# Binder design review: an Alteromonas DUF6436 domain-containing protein

Target sequence: MPGWLKWALLSLWALSLLAGMLLYSQRQLTDFDPSLALSQAAASPTFDAAFVELLKDNGVKPGSIVHLQSDAGCYCNQLTAPHKRQLSARLGENYQLKQISLDASPALQNLITAFPAVAIVDKQGVLRYLGPYATGYGCFTGATLVDFIARAATATTSPGAIINAQATGCFCQT

Starting minibinder: PPPNPMIKKFLEMIEFRRSIAMRALEKVEEAIEKAGEPDEELEDIRELIELMIEIDDIFGEIYKAIFLP

In silico complex, binder last:
Amino acid sequence: MPGWLKWALLSLWALSLLAGMLLYSQRQLTDFDPSLALSQAAASPTFDAAFVELLKDNGVKPGSIVHLQSDAGCYCNQLTAPHKRQLSARLGENYQLKQISLDASPALQNLITAFPAVAIVDKQGVLRYLGPYATGYGCFTGATLVDFIARAATATTSPGAIINAQATGCFCQT
Amino acid sequence: PPPNPMIKKFLEMIEFRRSIAMRALEKVEEAIEKAGEPDEELEDIRELIELMIEIDDIFGEIYKAIFLP
Repeated sequence: MPGWLKWALLSLWALSLLAGMLLYSQRQLTDFDPSLALSQAAASPTFDAAFVELLKDNGVKPGSIVHLQSDAGCYCNQLTAPHKRQLSARLGENYQLKQISLDASPALQNLITAFPAVAIVDKQGVLRYLGPYATGYGCFTGATLVDFIARAATATTSPGAIINAQATGCFCQT
Repeated sequence: PPPNPMIKKFLEMIEFRRSIAMRALEKVEEAIEKAGEPDEELEDIRELIELMIEIDDIFGEIYKAIFLP
């Protein structure tokens, strides 16, 4: 067999592994709100209050960090434990961590179709943030939105909750 | 902190592909034994597959060194 053909086949073998890794990485990025259900609901001026009422129906109190998840197997769940700890530390002991299964709440599941997600309800019972903990390739780099979310939760004035529905990242669908 | 599951998945992909090449090597070595005499093309193919396995071993070791120190 000619030497150039042998080298071409070996190069193709090596490059195909790299291509497979890149394609797999791209397939891991999904939309947070692919159906646009959250985006459309969030356009309503009454959305913040309506969403807090849904959270209250699930036992959420003012001053809560609400972790939204599903019991479906999702490797992205393992990535959020540090984010939950960081966010709790930033907001302090005055905030309670509440976990809600999207599988148990059809009303929430109709709006939030990707997990893991987080909602922040401030001490006055006002929604400050709804969306993912991280976007993009954060599952590889460790980059998060935790600082941004904490600032949104503690801002002195808020024209309305930040609804991060247009995000892409490492999410699983319900 | 636990290792990133994506790092583990990539190692599994490398090892899976390596296992396919190992099976191909076994088939070529069976063909060489069945031939009963030297066959230059079979020996060239065997060498190619051995190098393919070595490439995957090198990738696996480099990958572990970067992401699993």

All structures and changes in binding described here are computed, and none has been checked by experiment.

## K9→R/D44→E/I45→K/L48→E

With K9→R/D44→E/I45→K/L48→E in place, the binder is predicted to fall far below the incumbent, here the starting design. No reliable pose emerges, so only the old contacts offer clues. In helix 2, binder L48 packs against target M1 and L10, and binder D44 hydrogen-bonds to the M1 backbone. A charge on that greasy patch is a plausible cost, though four simultaneous mutations prevent assigning blame.

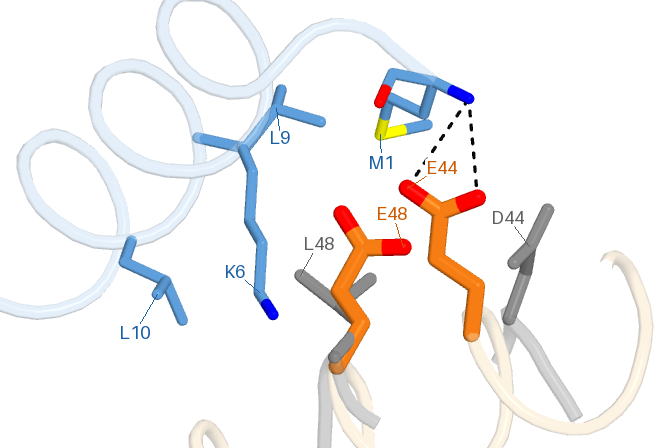
L48→E and D44→E near target M1, K6, L9 and L10, with old side chains gray, new ones orange and target residues blue. Only one of the repeated predictions is pictured each time, with dashes for its possible hydrogen bonds; the discussion ignores those that don't recur across predictions.

## I14→V/R17→Y

The I14→V/R17→Y pair boosts predicted affinity and becomes the incumbent. Both sit in helix 1. Binder Y17 keeps the arginine's packing on target W13 and L17 and its hydrogen bond to S16, but drops the bond to the W13 backbone. The smaller binder V14 only grazes target L17. An aromatic ring with a hydroxyl may suit this mostly nonpolar surface better than a charge does. However, the pose also shifts, bringing binder F10 and M13 onto target L17, and neither mutation is isolated.

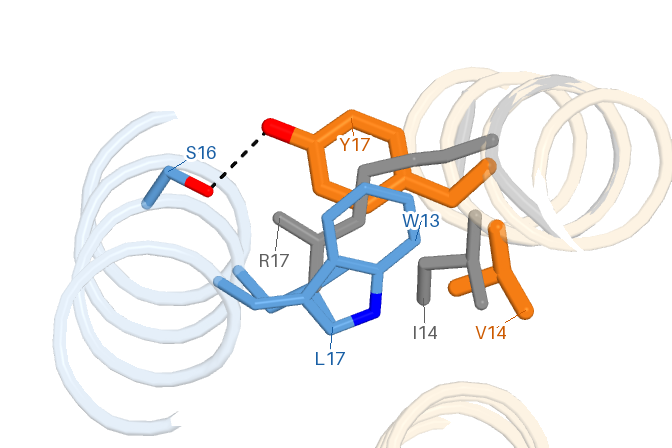
R17→Y and I14→V beside target W13, S16 and L17, with the old binder overlaid on the new pose.

## F10→M/Y17→M/D56→I/F67→I

For F10→M/Y17→M/D56→I/F67→I, the computed verdict is a large loss, with no dependable pose. Three aromatic rings go at once, including binder F10 against target L17, G20, M21 and Y24, and binder F67 against target S25, Q28, Y137 and F140. The hydrogen bonds from binder Y17 to target S16 and binder D56 to target W13 also lose their side chains. The damage may be cumulative.

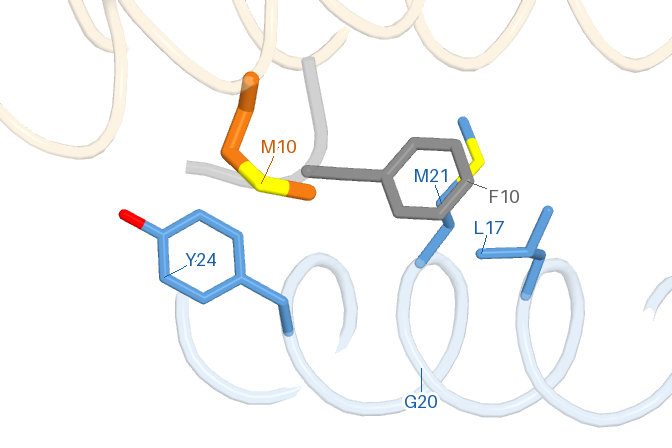
F10→M with target L17, G20, M21 and Y24.

## F10→Y/M52→I/F59→G/F67→A

Predicted affinity for F10→Y/M52→I/F59→G/F67→A is sharply diminished, and the binder again cannot be placed reliably. In the incumbent, binder M52 rests on target W13, and binder F59 covers target L17, L18 and M21. Truncating F59 and F67 removes much hydrophobic surface, and glycine may also loosen helix 2.

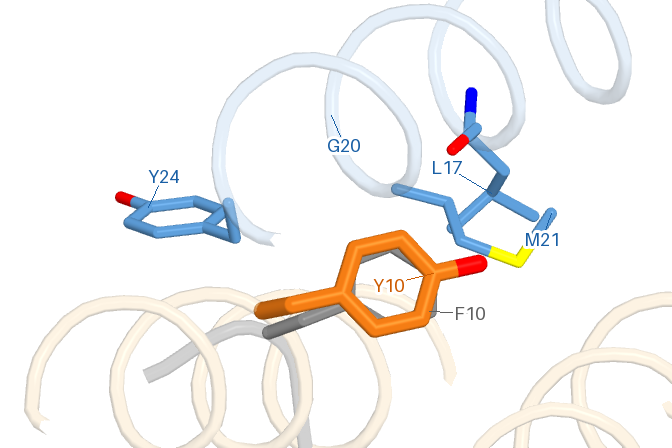
F10→Y near target L17, G20, M21 and Y24, with the variant overlaid on the earlier pose.

## F10→N/P69→V

With F10→N/P69→V in place, the binder is expected to match the incumbent, which stays. Binder N10 retains only target M21 from the phenylalanine's packing partners but adds a hydrogen bond to S25, while binder M6 gains target S25 and Q28. These gains may offset the lost ring. At the C-terminus, binder V69 brushes target T141, much as the proline brushed L79.

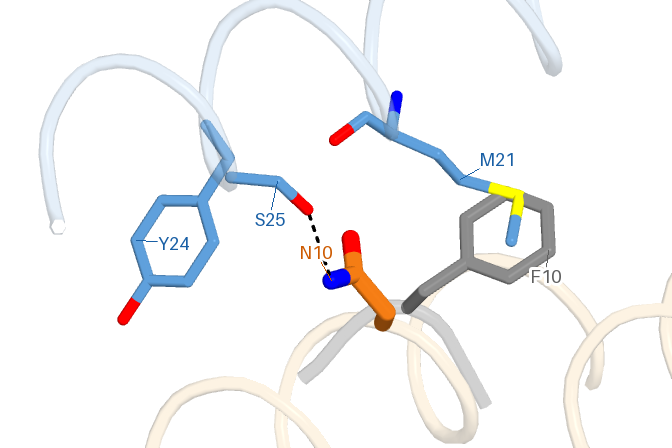
F10→N beside target M21, Y24 and S25, with the old binder overlaid on the new pose.

## F10→N/L51→D

The F10→N/L51→D pair leaves predicted affinity about level and is not carried forward. Binder N10 again bonds to target S25. In helix 2, binder D51 lies against target L10 just as the leucine did, which suggests that this contact does not demand a hydrophobic side chain.

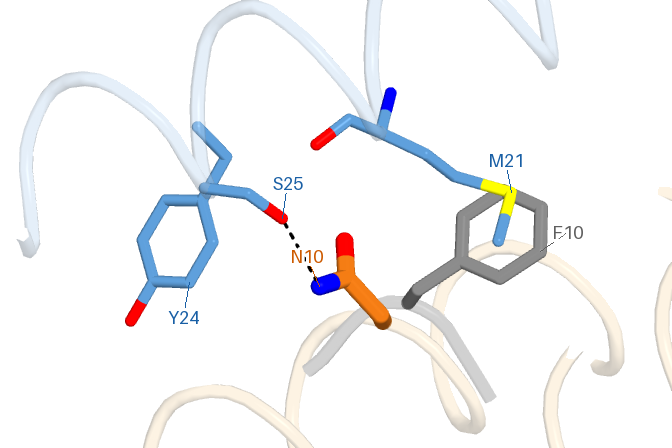
F10→N with target M21, Y24 and S25, the old binder superimposed on the new pose.

## P1→A/I55→A

The computed verdict on P1→A/I55→A is neutral, so the incumbent stands. Binder A1 settles against target G73 and C74, where the proline had only glancing contacts elsewhere. Binder A55 gives up the isoleucine's packing on target W13 and A14. Binder D56 also loses its hydrogen bond to W13, while binder A21 gains contact with that ring. Either the lost contacts matter little or the new ones compensate.

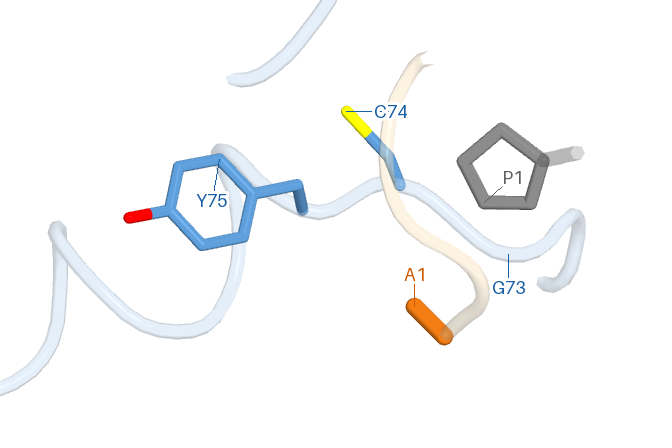
P1→A near target G73, C74 and Y75, with the old binder overlaid on the new pose.

## N4→S/F10→N/L51→D/F59→M

Predicted affinity improves with N4→S/F10→N/L51→D/F59→M, and this variant becomes the incumbent. Binder position 4, in the N-terminal loop, trades a hydrogen bond to the target R27 backbone for packing on Y75 and F140. Binder M59 keeps target L17 and L18 but releases M21, and binder M6 gains target S25, Q28 and Y137. Since F10→N/L51→D alone is neutral, the gain probably needs N4→S, F59→M or both. A small serine may fit more easily against the two target rings.

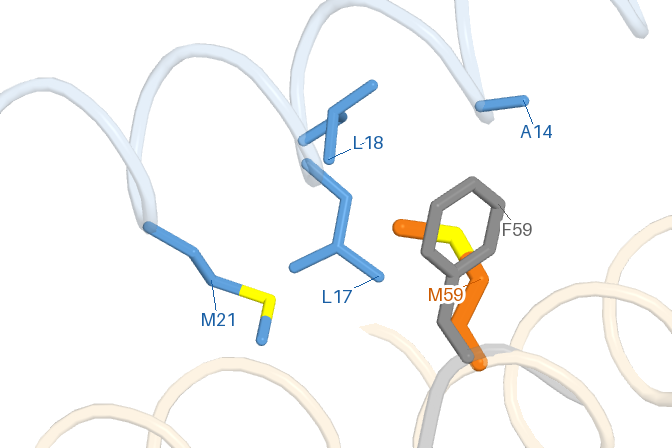
F59→M beside target A14, L17, L18 and M21, with the old binder overlaid on the new pose.

## M13→Q/I20→W/I45→L/M52→Y

With M13→Q/I20→W/I45→L/M52→Y in place, the binder is predicted to underperform the incumbent badly, and no credible pose is found. Binder I20 and M52 both pack on target W13, so two bulky rings there may crowd it. Glutamine also puts a polar group where binder M13 meets target M21 and Y24.

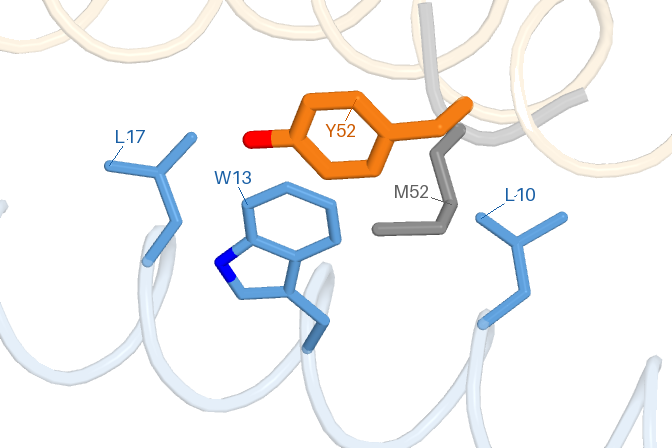
M52→Y with target L10, W13 and L17.

## M6→F/K9→E/Y17→H/D44→K

The M6→F/K9→E/Y17→H/D44→K combination compromises predicted affinity. Binder F6 keeps target S25, Y137 and F140 but loses Y24 and Q28, perhaps because a rigid ring adapts less well than methionine. Binder E9 holds target Y24 and adds Q28, while binder K44 forfeits the hydrogen bond to the target M1 backbone. Binder H17 still bonds to target S16, so that bond alone does not protect the design.

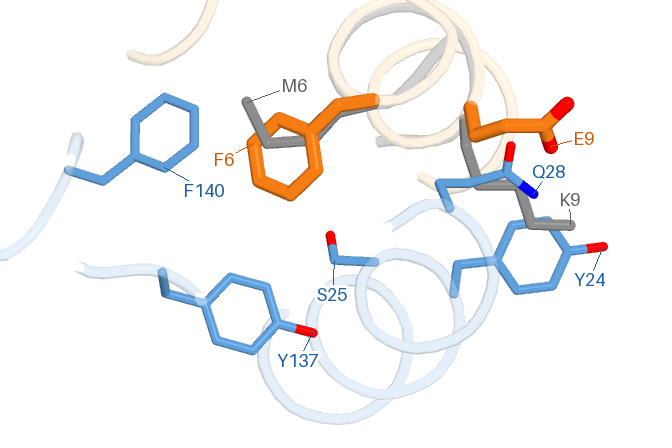
M6→F and K9→E near target Y24, S25, Q28, Y137 and F140, with the old binder overlaid on the new pose.

## M13→Y/Y17→I

For M13→Y/Y17→I, the computed verdict is a heavy loss. Binder I17 still packs on target W13 and L17 but cannot make the tyrosine's hydrogen bonds to S16 and the L17 backbone. Binder Y13 leaves target Y24 for L17 and G20 while keeping M21, and binder I20 loses target W13. The missing polar anchor is a likely contributor, although the added bulk at position 13 could also be responsible.

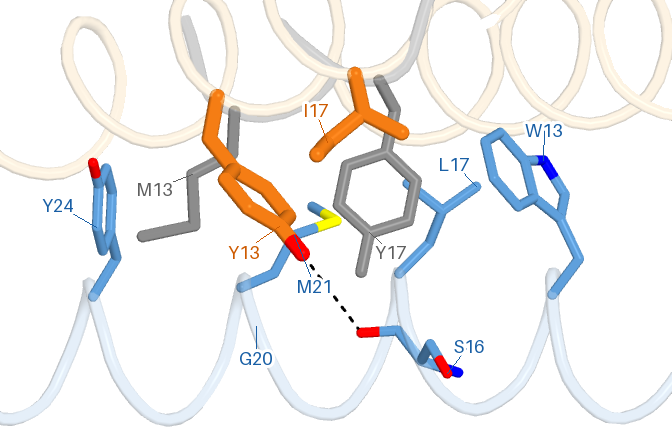
M13→Y and Y17→I along target W13, S16, L17, G20, M21 and Y24, with the old binder overlaid on the new pose.

## I7→Y/P69→V

Predicted affinity rises greatly with I7→Y/P69→V, making this the incumbent. Where the terminal proline had no stable contact, binder V69 packs on target Y75, L79 and F140 and forms a backbone-to-backbone hydrogen bond with F140. Binder L68 also pairs with that backbone and packs on target T141. Valine offers both a hydrophobic side chain and the backbone NH that proline lacks.

Binder Y7 gives up the isoleucine's contact with target F140, possibly making room for the tail. P69→V brings no gain in its earlier pairing with F10→N, so its benefit appears to depend on Y7 or the other mutations adopted since.

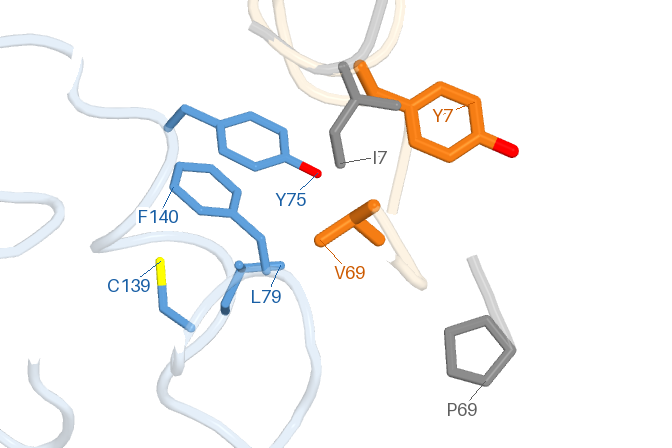
P69→V and I7→Y near target Y75, L79, C139 and F140, with the old binder overlaid on the new pose.

## E47→Y/V69→P

With E47→Y/V69→P in place, the binder is predicted to trail the incumbent by a wide margin. Proline at binder position 69 loses the valine's packing and backbone bond, and binder P2 and S4 lose their backbone bonds to target Y75. This suggests that the two termini dock together. Binder Y47 also sacrifices the salt bridge to target K6, so the tail may not explain the whole loss.

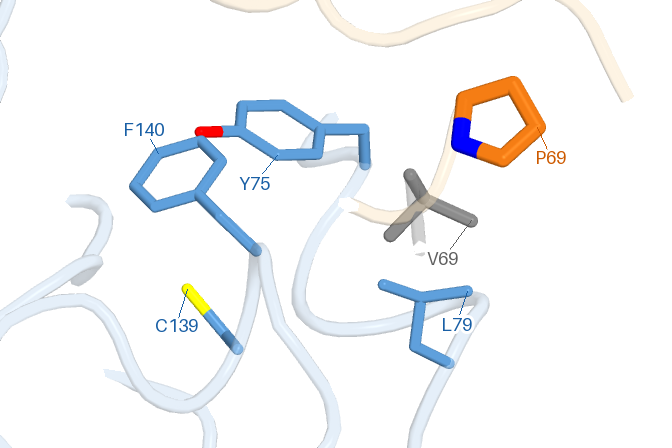
V69→P with target Y75, L79, C139 and F140.

## P2→I/V14→K/I20→V/V69→T

The P2→I/V14→K/I20→V/V69→T combination severely compromises predicted affinity and yields no trustworthy pose. Lysine brings a charge to where binder V14 meets target L17 and M21. Threonine resembles binder V69 in shape but presents a hydroxyl to target Y75, L79 and F140. Both could disfavor burial, though the changes at binder P2 and I20 may contribute too.

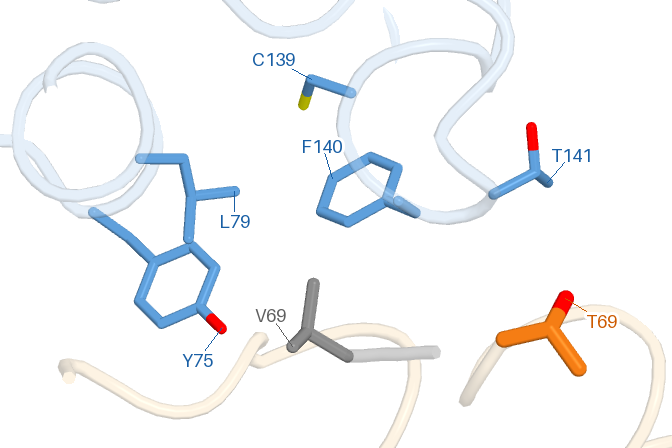
V69→T near target Y75, L79, C139, F140 and T141, with the variant overlaid on the earlier pose.

## P3→D/Y17→A/I66→T/L68→I

The computed verdict on P3→D/Y17→A/I66→T/L68→I is a steep loss. Binder A17 reaches only target W13, abandoning S16 and L17. Binder I68 loses the backbone pairing with target F140 and the packing on T141, and the N-terminal bonds to target Y75 disappear. Binder P3 and I66 had only faint contacts to lose. The helix 1 anchor and the terminal site seem to weaken together.

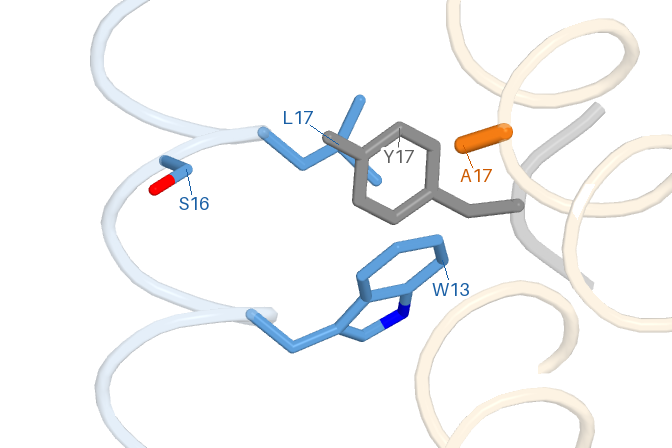
Y17→A with target W13, S16 and L17.

## M52→V/D56→I

Predicted affinity for M52→V/D56→I is greatly diminished, with no convincing pose. In the incumbent, both binder residues pack on target W13 and hydrogen-bond to it, M52 through its backbone. Two β-branched side chains may fit that ring poorly or strain helix 2. The lost D56 bond is an incomplete explanation, since P1→A/I55→A sheds it without an overall penalty.

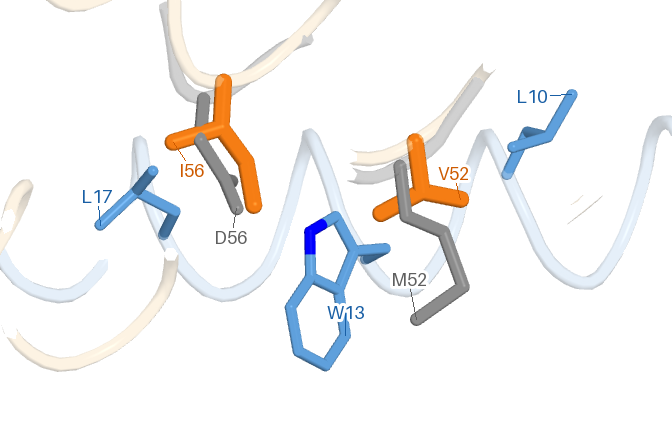
M52→V and D56→I near target L10, W13 and L17, with the variant overlaid on the earlier pose.

## What the predictions favor

The best design is the I7→Y/P69→V variant, which also carries I14→V/R17→Y and N4→S/F10→N/L51→D/F59→M. It has a confidently modelled interface and is predicted to bind far better than the start.

Final minibinder: PPPSPMYKKNLEMVEFYRSIAMRALEKVEEAIEKAGEPDEELEDIRELIEDMIEIDDIMGEIYKAIFLV

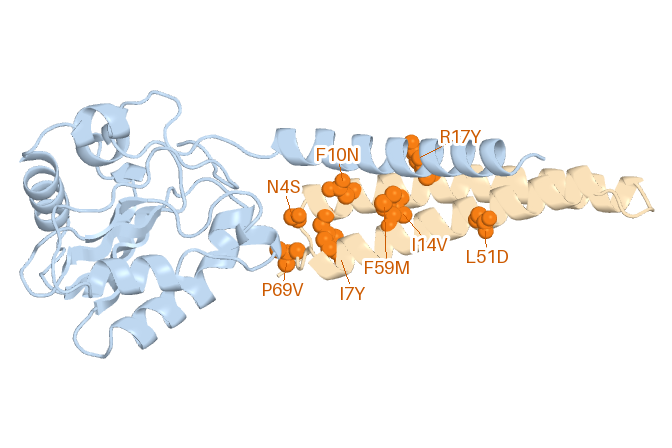
The final complex, with the target pale blue, the binder pale orange and side chains that differ from the start as orange spheres.

The predictions favor two binder helices lying along the target's largely hydrophobic N-terminal helix. Around target W13, S16 and L17, they prefer tyrosine at binder position 17, which both packs and hydrogen-bonds, supported by I20, M52 and D56. Nonpolar binder M13, V14 and M59 cover target L17 to Y24, with N10 bonding to target S25. Binder D44, E47 and L48 hold the end formed by target M1, K6 and L10. Binder positions 10, 51 and 55 appear more tolerant.

At target Y75, L79, Y137 and F140, the models favor small S4, flexible M6, aromatic F67 and a hydrophobic L68–V69 tail whose backbone pairs with F140, in a design that also carries Y7.

Because the mutations come in groups, the cautions are inferences. The predictions argue against charges at binder positions 14 and 48, replacing Y17, bulky rings at 20 and 52, β-branching at 52 and 56, truncating both 59 and 67, and proline or a polar side chain at 69 once the tail is docked.